Fitting a minibinder to a Lachnospiraceae nucleotide-binding protein

An arginine shares a helix with two phenylalanines, placing a positive charge beside a hydrophobic patch. That is our site, on a CobQ/CobB/MinD/ParA nucleotide binding domain-containing protein from Lachnospiraceae.

Here is the target: MLRQLLRSKRTFVFLGESGSGKSEMSIFFAQKLLEYTGKTIWLIDMDQTKGMFRSRDWKNQIENERIQVCCGEHFMDMPLVPHGMVQKLENKDAIKILDVGGNEAGAVVLGQFSQWLNAEDCIVFYLINPYRNFSGSQDNILFFMDRIRNAGRIQNVHIISNPNLGKSTQEEDVINGQRMLEKMLSGTGYQIEALMIPNWVDEALFSNWKLPVYSFKPQIQFLSDG

And here is our starting binder, 88 residues long: MTKKEKKFLKKQKKFIKEILKKYAKQFKSEEDALSFLEQLKYIVLIEANNEGLLKSKEFMKEFKKFMKKMEKIIIENFGSEDFDEKFN

Modelled complex:
Amino acid sequence: MLRQLLRSKRTFVFLGESGSGKSEMSIFFAQKLLEYTGKTIWLIDMDQTKGMFRSRDWKNQIENERIQVCCGEHFMDMPLVPHGMVQKLENKDAIKILDVGGNEAGAVVLGQFSQWLNAEDCIVFYLINPYRNFSGSQDNILFFMDRIRNAGRIQNVHIISNPNLGKSTQEEDVINGQRMLEKMLSGTGYQIEALMIPNWVDEALFSNWKLPVYSFKPQIQFLSDG
Amino acid sequence: MTKKEKKFLKKQKKFIKEILKKYAKQFKSEEDALSFLEQLKYIVLIEANNEGLLKSKEFMKEFKKFMKKMEKIIIENFGSEDFDEKFN
Repeated sequence: MLRQLLRSKRTFVFLGESGSGKSEMSIFFAQKLLEYTGKTIWLIDMDQTKGMFRSRDWKNQIENERIQVCCGEHFMDMPLVPHGMVQKLENKDAIKILDVGGNEAGAVVLGQFSQWLNAEDCIVFYLINPYRNFSGSQDNILFFMDRIRNAGRIQNVHIISNPNLGKSTQEEDVINGQRMLEKMLSGTGYQIEALMIPNWVDEALFSNWKLPVYSFKPQIQFLSDG
Repeated sequence: MTKKEKKFLKKQKKFIKEILKKYAKQFKSEEDALSFLEQLKYIVLIEANNEGLLKSKEFMKEFKKFMKKMEKIIIENFGSEDFDEKFN
């Protein structure tokens, strides 16, 4: 999945409800993309209040010569159309990964930058944990996803499946959660692009699946639900 | 607040109350209800930004006050038989 997307995509956007794992996935994708590209990766945190990127320890663990963390403070001095943000989105020599928060800054991104988020070189992911109680039915998932997409003027979203019960997650929980989500999205036209599994679940059990499966290390308490 | 801000705020308050009432019996925990409320807030923030209202301190103050009121209702009444009626 990620290698193929890099043929045409330079911007990767992460949406989803609280507890869906957006910040963990944005970091995982930044690190995973290093395997497929020599380009610099800009990890852009739009969540001014809850982002893991605000901790110096986490920033130091994530940043390297090719991954740069851009915090919300770079956007707090911005006018209605931030000069630095547009320049970053239009830069074709860097990969942009946007972790869009459910706050005022995130609302600005979706409402003001939809032109760039709908460009051919951008893909927008919507993360779903089917074990979040409200995300456990088709009607509820579609209600929020369609409203956010329409209000933000985002033409298309691509689903990332993250069936997760926290530290107690077992292989059967992943399998069952994935099948729940497939059933809930059946007939909707939305496609699941990837399955995320915690690194203690045996990845080999999914080796025959057509869906790309990625093993990630869940972060500590700051990111367990966000 | 301007007439535009008052009209928008009234519409969003009604939206949030109606949706909370509709889904009130589906929440499995207080945490689920509060998370759902945060999603509704996010939708309103996107729409308010499209209308140029996020820069209005008066609008944001009144919207945040309303959101705190909805949070308080959830915290104080989750699990009661008339929980859905608390949003009227």

All the structures and binding outcomes we discuss are computed, and none is measured.

The binder's second helix supplies most of the interface, running past target F144 and that arginine, R147, toward A107. Its first helix meets target F143, and its third meets target E104. Each mutant carries swaps in the best binder so far, which we call the template.

We begin with Y23F, which is predicted to bind about the same as the template. Either ring on the first helix rests against target F134, so the hydroxyl seems dispensable.

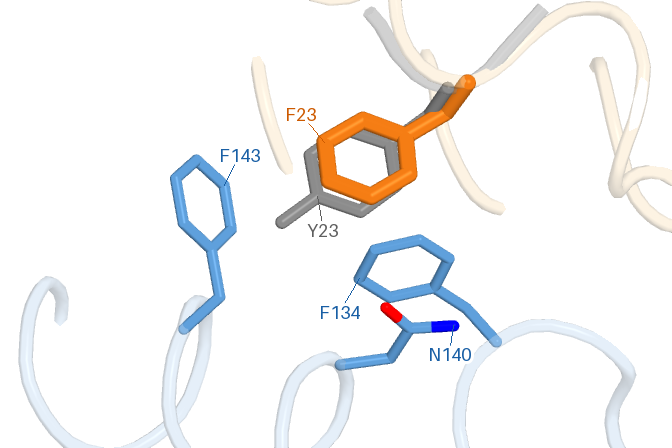
Y23F, with the old side chain gray, the new one orange, and target F134, N140 and F143 blue. The close-ups each come from a single predicted structure, whose polar contacts are dashed; only those that persist from model to model count as bonds in the text.

Y23F/I43V/I46A yields a binder expected to grip less firmly than the template. On the second helix, I43 normally meets target F144 and R147, while I46 covers target A107, L110 and A151. The mutant cannot be placed reliably. Shortening both isoleucines plausibly sacrifices hydrophobic contact, though we cannot blame any one swap.

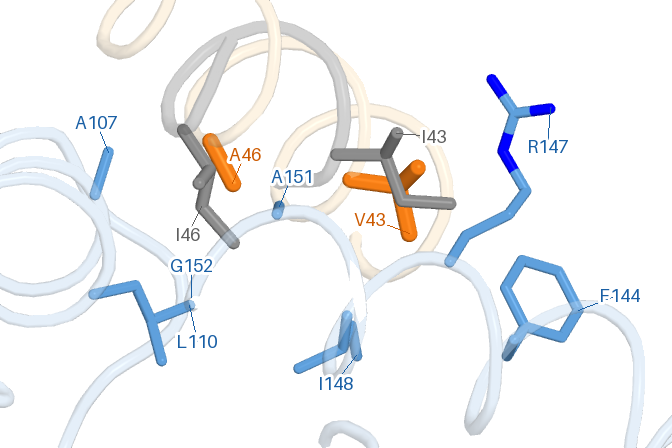
I43V and I46A among target A107, L110, F144, R147 and A151.

With D82N, the modelled interaction keeps roughly the template's strength. Neither side chain at this loop position holds a lasting contact with the target, although binder I46 picks up target I148.

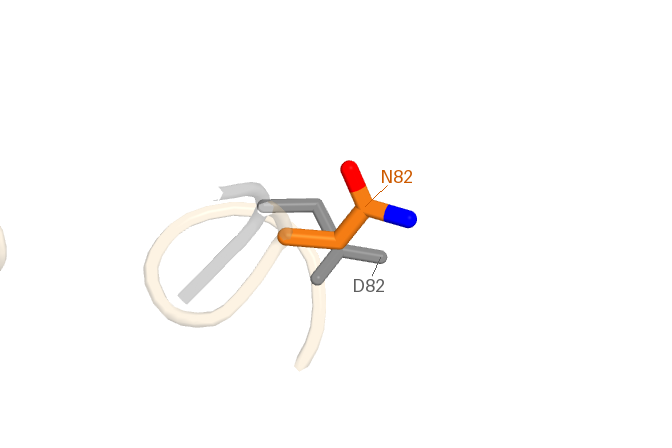
D82N, with no target residue close enough to draw.

Following N49F, we expect the target to be bound about as well as by the template. On the second helix, N49 touches target A107 and V108 and hydrogen-bonds to the A107 backbone. The ring instead lies against target V108, G111 and Q112, perhaps making up for the lost bond.

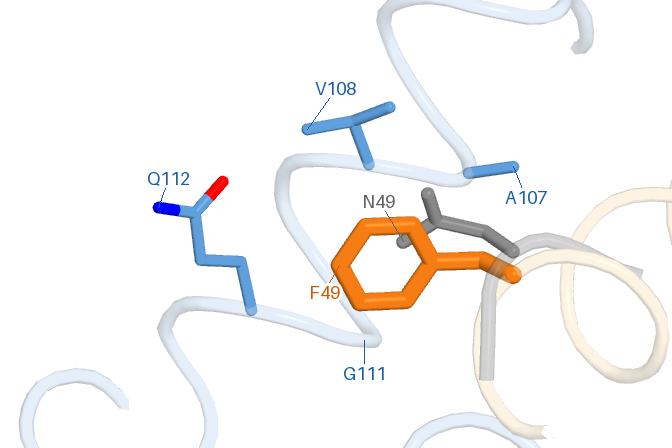
N49F beside target A107, V108, G111 and Q112.

Relative to the template, E47F is predicted to bind far worse. The glutamate, also on the second helix, forms a salt bridge with target R147 and touches A151. Phenylalanine removes the charge and adds bulk. Either could matter, and we have no dependable complex to inspect.

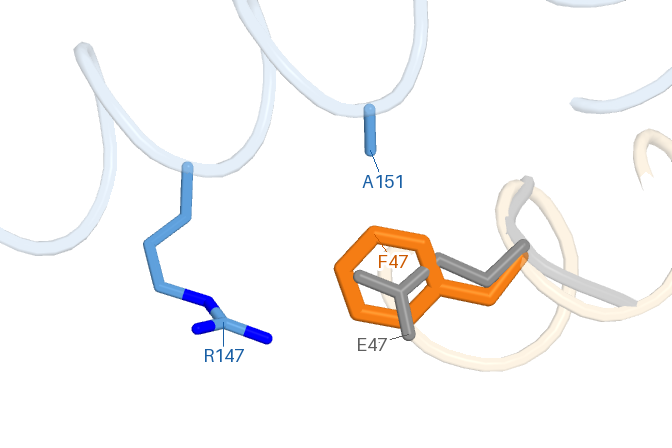
E47F laid onto the template's position, near target R147 and A151.

F36W/Y42F/I43H gives a computed grip far weaker than the template's. Along the second helix, F36 ordinarily contacts target F134 and F144, Y42 reaches target G101, G102, L110 and I148, and I43 meets target F144 and R147. Where the mutant sits is uncertain. A larger ring or a polar histidine might disrupt this mostly hydrophobic face, but their effects are entangled.

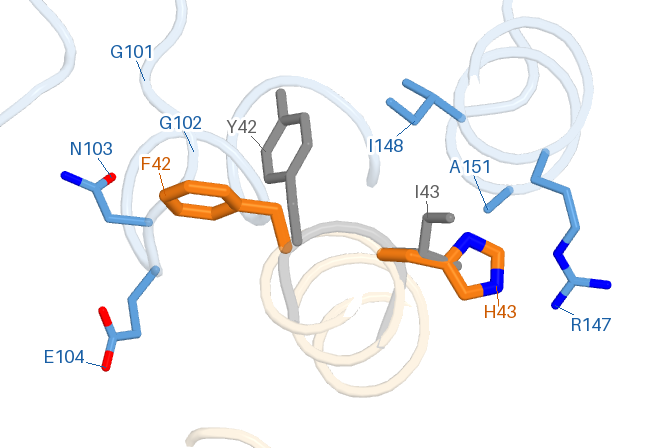
Y42F and I43H overlaid on the template's position, with target G101, G102, R147 and I148.

The E47W interaction is predicted to lose a great deal of strength against the template. Again the salt-bridging carboxylate is gone, and no trustworthy arrangement emerges. An aromatic ring may simply fit badly beside target R147 and A151.

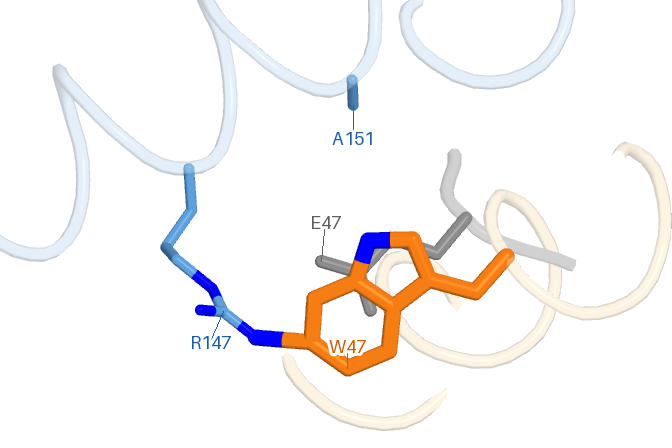
E47W with target R147 and A151.

After K28N, predicted binding is about as good as the template's. This loop lysine has no stable partner on the target, and the asparagine only grazes target N133. Notice that binder E47 loses its salt bridge here without apparent cost, so the bridge itself may be optional.

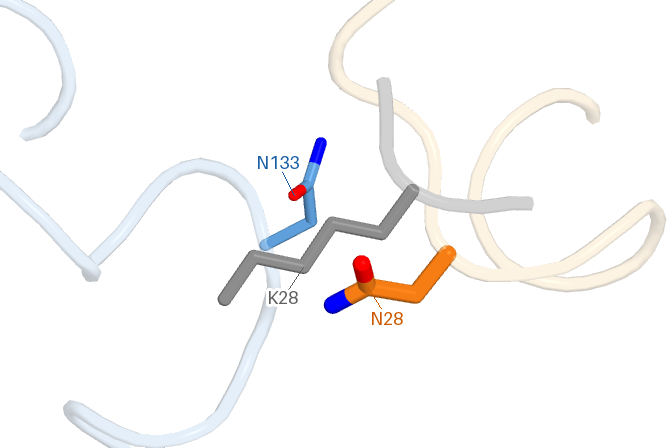
K28N near target N133.

Compared with the template, I19Y/Y42F/F66Y is predicted to bind better, and we carry it forward. On the first helix, Y19 keeps the isoleucine's contact with target F143. Binder F42 retains the tyrosine's partners and adds target G106 and A107, suggesting that a ring without a hydroxyl nestles well against these small residues. Position 66, on the third helix, has no steady target contact before or after. Credit goes to the three swaps together.

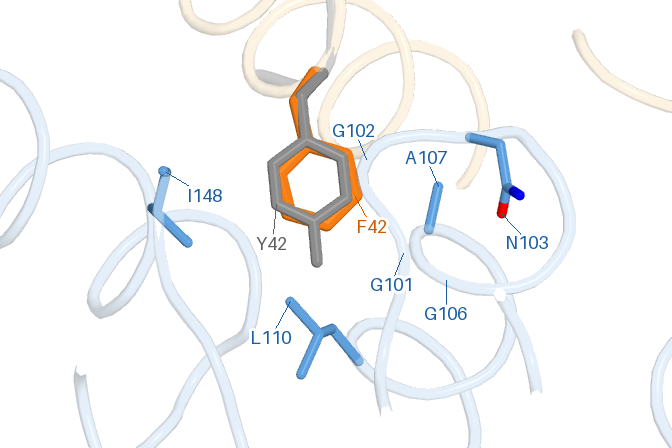
Y42F among target G101, G102, G106, A107, L110 and I148.

E47R yields a binder modelled to hold on far less firmly than this new template. A glutamate paired with target R147 becomes a long, positive side chain, and the mutant has no reliable placement. Repulsion may contribute, but bulk is what it shares with phenylalanine and tryptophan.

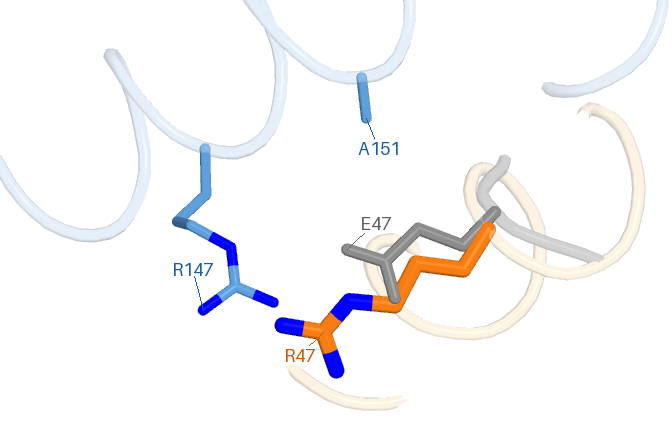
E47R superimposed on the template's position, beside target R147 and A151.

With N49A, the computed interaction gains strength, and this mutant becomes the template. The asparagine, by now touching only target V108, gives way to an alanine whose backbone hydrogen-bonds to target Q112. Binder N50 trades its bond to the target A151 backbone for contact with G111, and binder L54 reaches target L80. Meanwhile binder L45 leaves target N103, and the E47 salt bridge disappears. The smaller side chain may let this end of the helix settle differently.

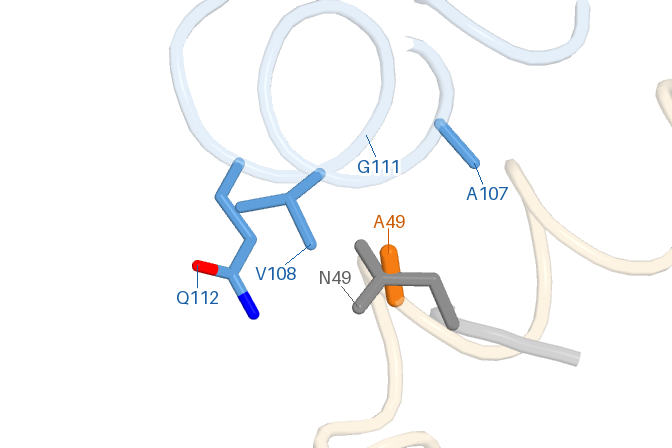
N49A with target A107, V108, G111 and Q112.

Following Q39G, the target is expected to be bound better than by the template, so we keep this swap too. The second-helix glutamine leans on target E17 and F144, whereas glycine merely brushes target F134 and F144. These contacts do not explain the gain, though relief of crowding is one possibility.

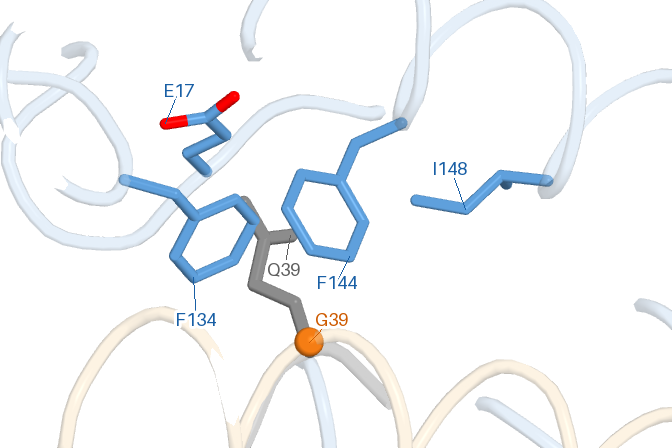
Q39G near target E17, F134, F144 and I148.

On this template, Y23F is predicted to bind about the same. The tyrosine now touches target N140, as does the phenylalanine, and binder N50 gains contact with target R153. Even beside a polar neighbour, the hydroxyl appears to add little.

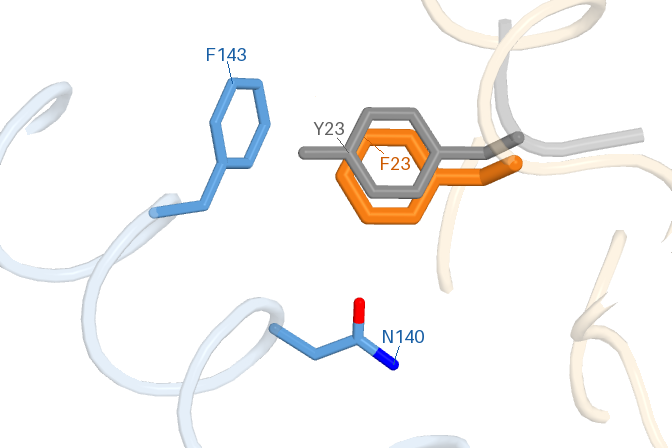
Y23F beside target N140 and F143.

F36H produces a modelled grip about as firm as the template's. Histidine keeps the phenylalanine's contact with target F144 and adds F134 and N140. Binder F15 gains target F143, while binder Y19 touches target F144 and hydrogen-bonds to N140. Perhaps the cost of burying a more polar ring offsets these additions.

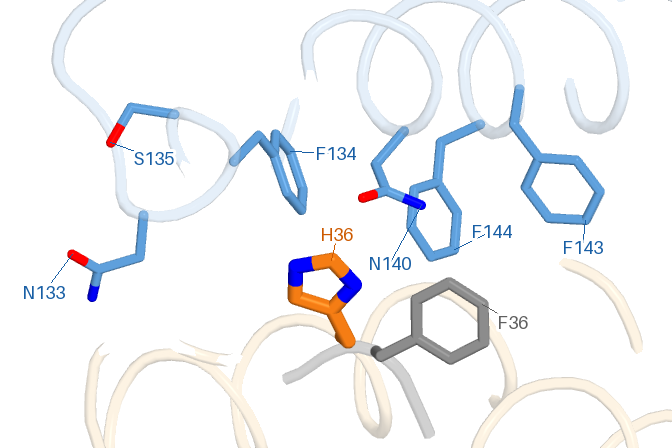
F36H among target F134, N140, F143 and F144.

The D32S interaction is computed to stay near the template's strength. Early in the second helix, the aspartate rests on target S135, and serine only skims F134 and S135. This peripheral contact seems not to need a charge.

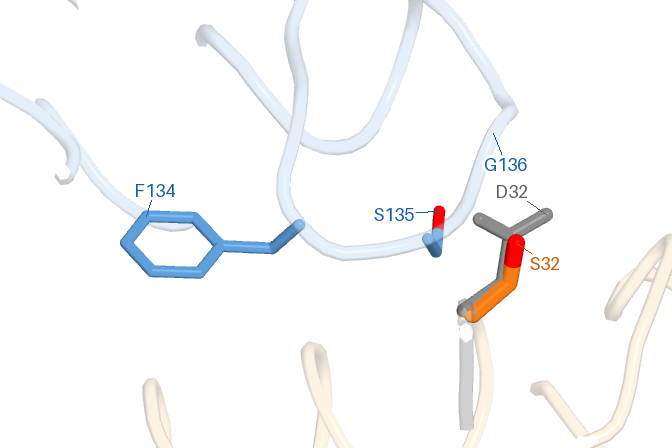
D32S next to target F134, S135 and G136.

After I46V, we expect the target to be bound worse than by the template. Valine still meets target A107, L110 and A151 but no longer reaches I148. Binder E47 gains contact with target A151, apparently too little to compensate. The isoleucine's extra carbon probably helps fill this hydrophobic hollow, which also fits the earlier mutant containing I46A.

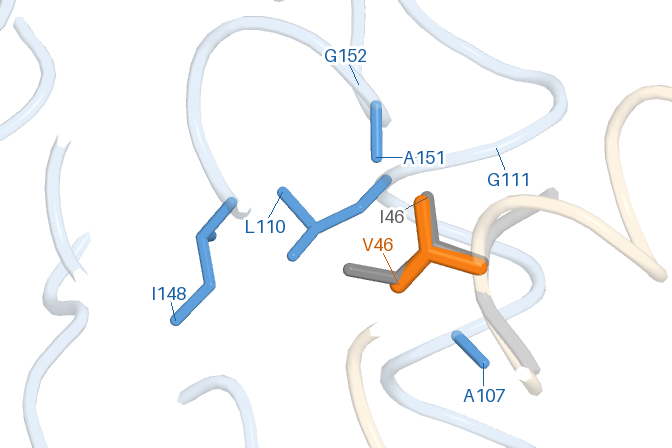
I46V among target A107, L110, I148 and A151.

Relative to the template, Y19I is predicted to bind about the same. Restoring isoleucine keeps target F143 but gives up both the contact and the hydrogen bond with target R147. This suggests the triple swap's gain owes little to Y19, although the template has changed since then.

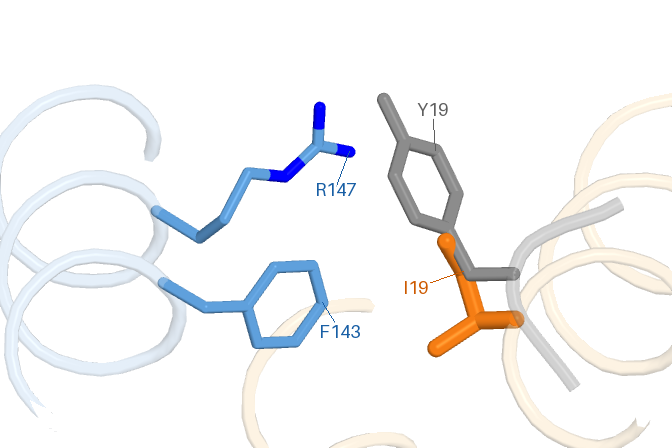
Y19I beside target F143 and R147.

The best design overall carries I19Y/Q39G/Y42F/N49A/F66Y. It is predicted to bind far better than the start, with a confidently modelled interface.

Here is its sequence: MTKKEKKFLKKQKKFIKEYLKKYAKQFKSEEDALSFLEGLKFIVLIEAANEGLLKSKEFMKEFKKYMKKMEKIIIENFGSEDFDEKFN

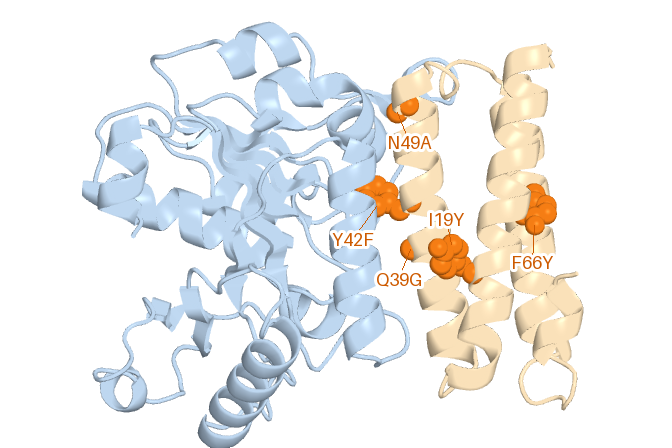
The whole final complex, with the target pale blue, the binder pale orange, and side chains that differ from the start as orange spheres.

So what does this target want? The predictions favor a hydrophobic face on the binder's second helix: L40 and I43 against target F144, a ring at 42 beside target G101 and G102, and isoleucine at 46 reaching target I148. They also favor small residues alongside, glycine at 39 and alanine at 49. Around that core, binder N50 hydrogen-bonds to target R153 and binder K64 pairs with target E104, though no swap tests either.

Binder positions 19, 23, 32 and 36 each tolerate an alternative side chain. What the predictions discourage is shortening I46, combining F36W with I43H, or putting a large aromatic or positive residue at 47. Glutamate remains the favored choice there, even when it makes no salt bridge.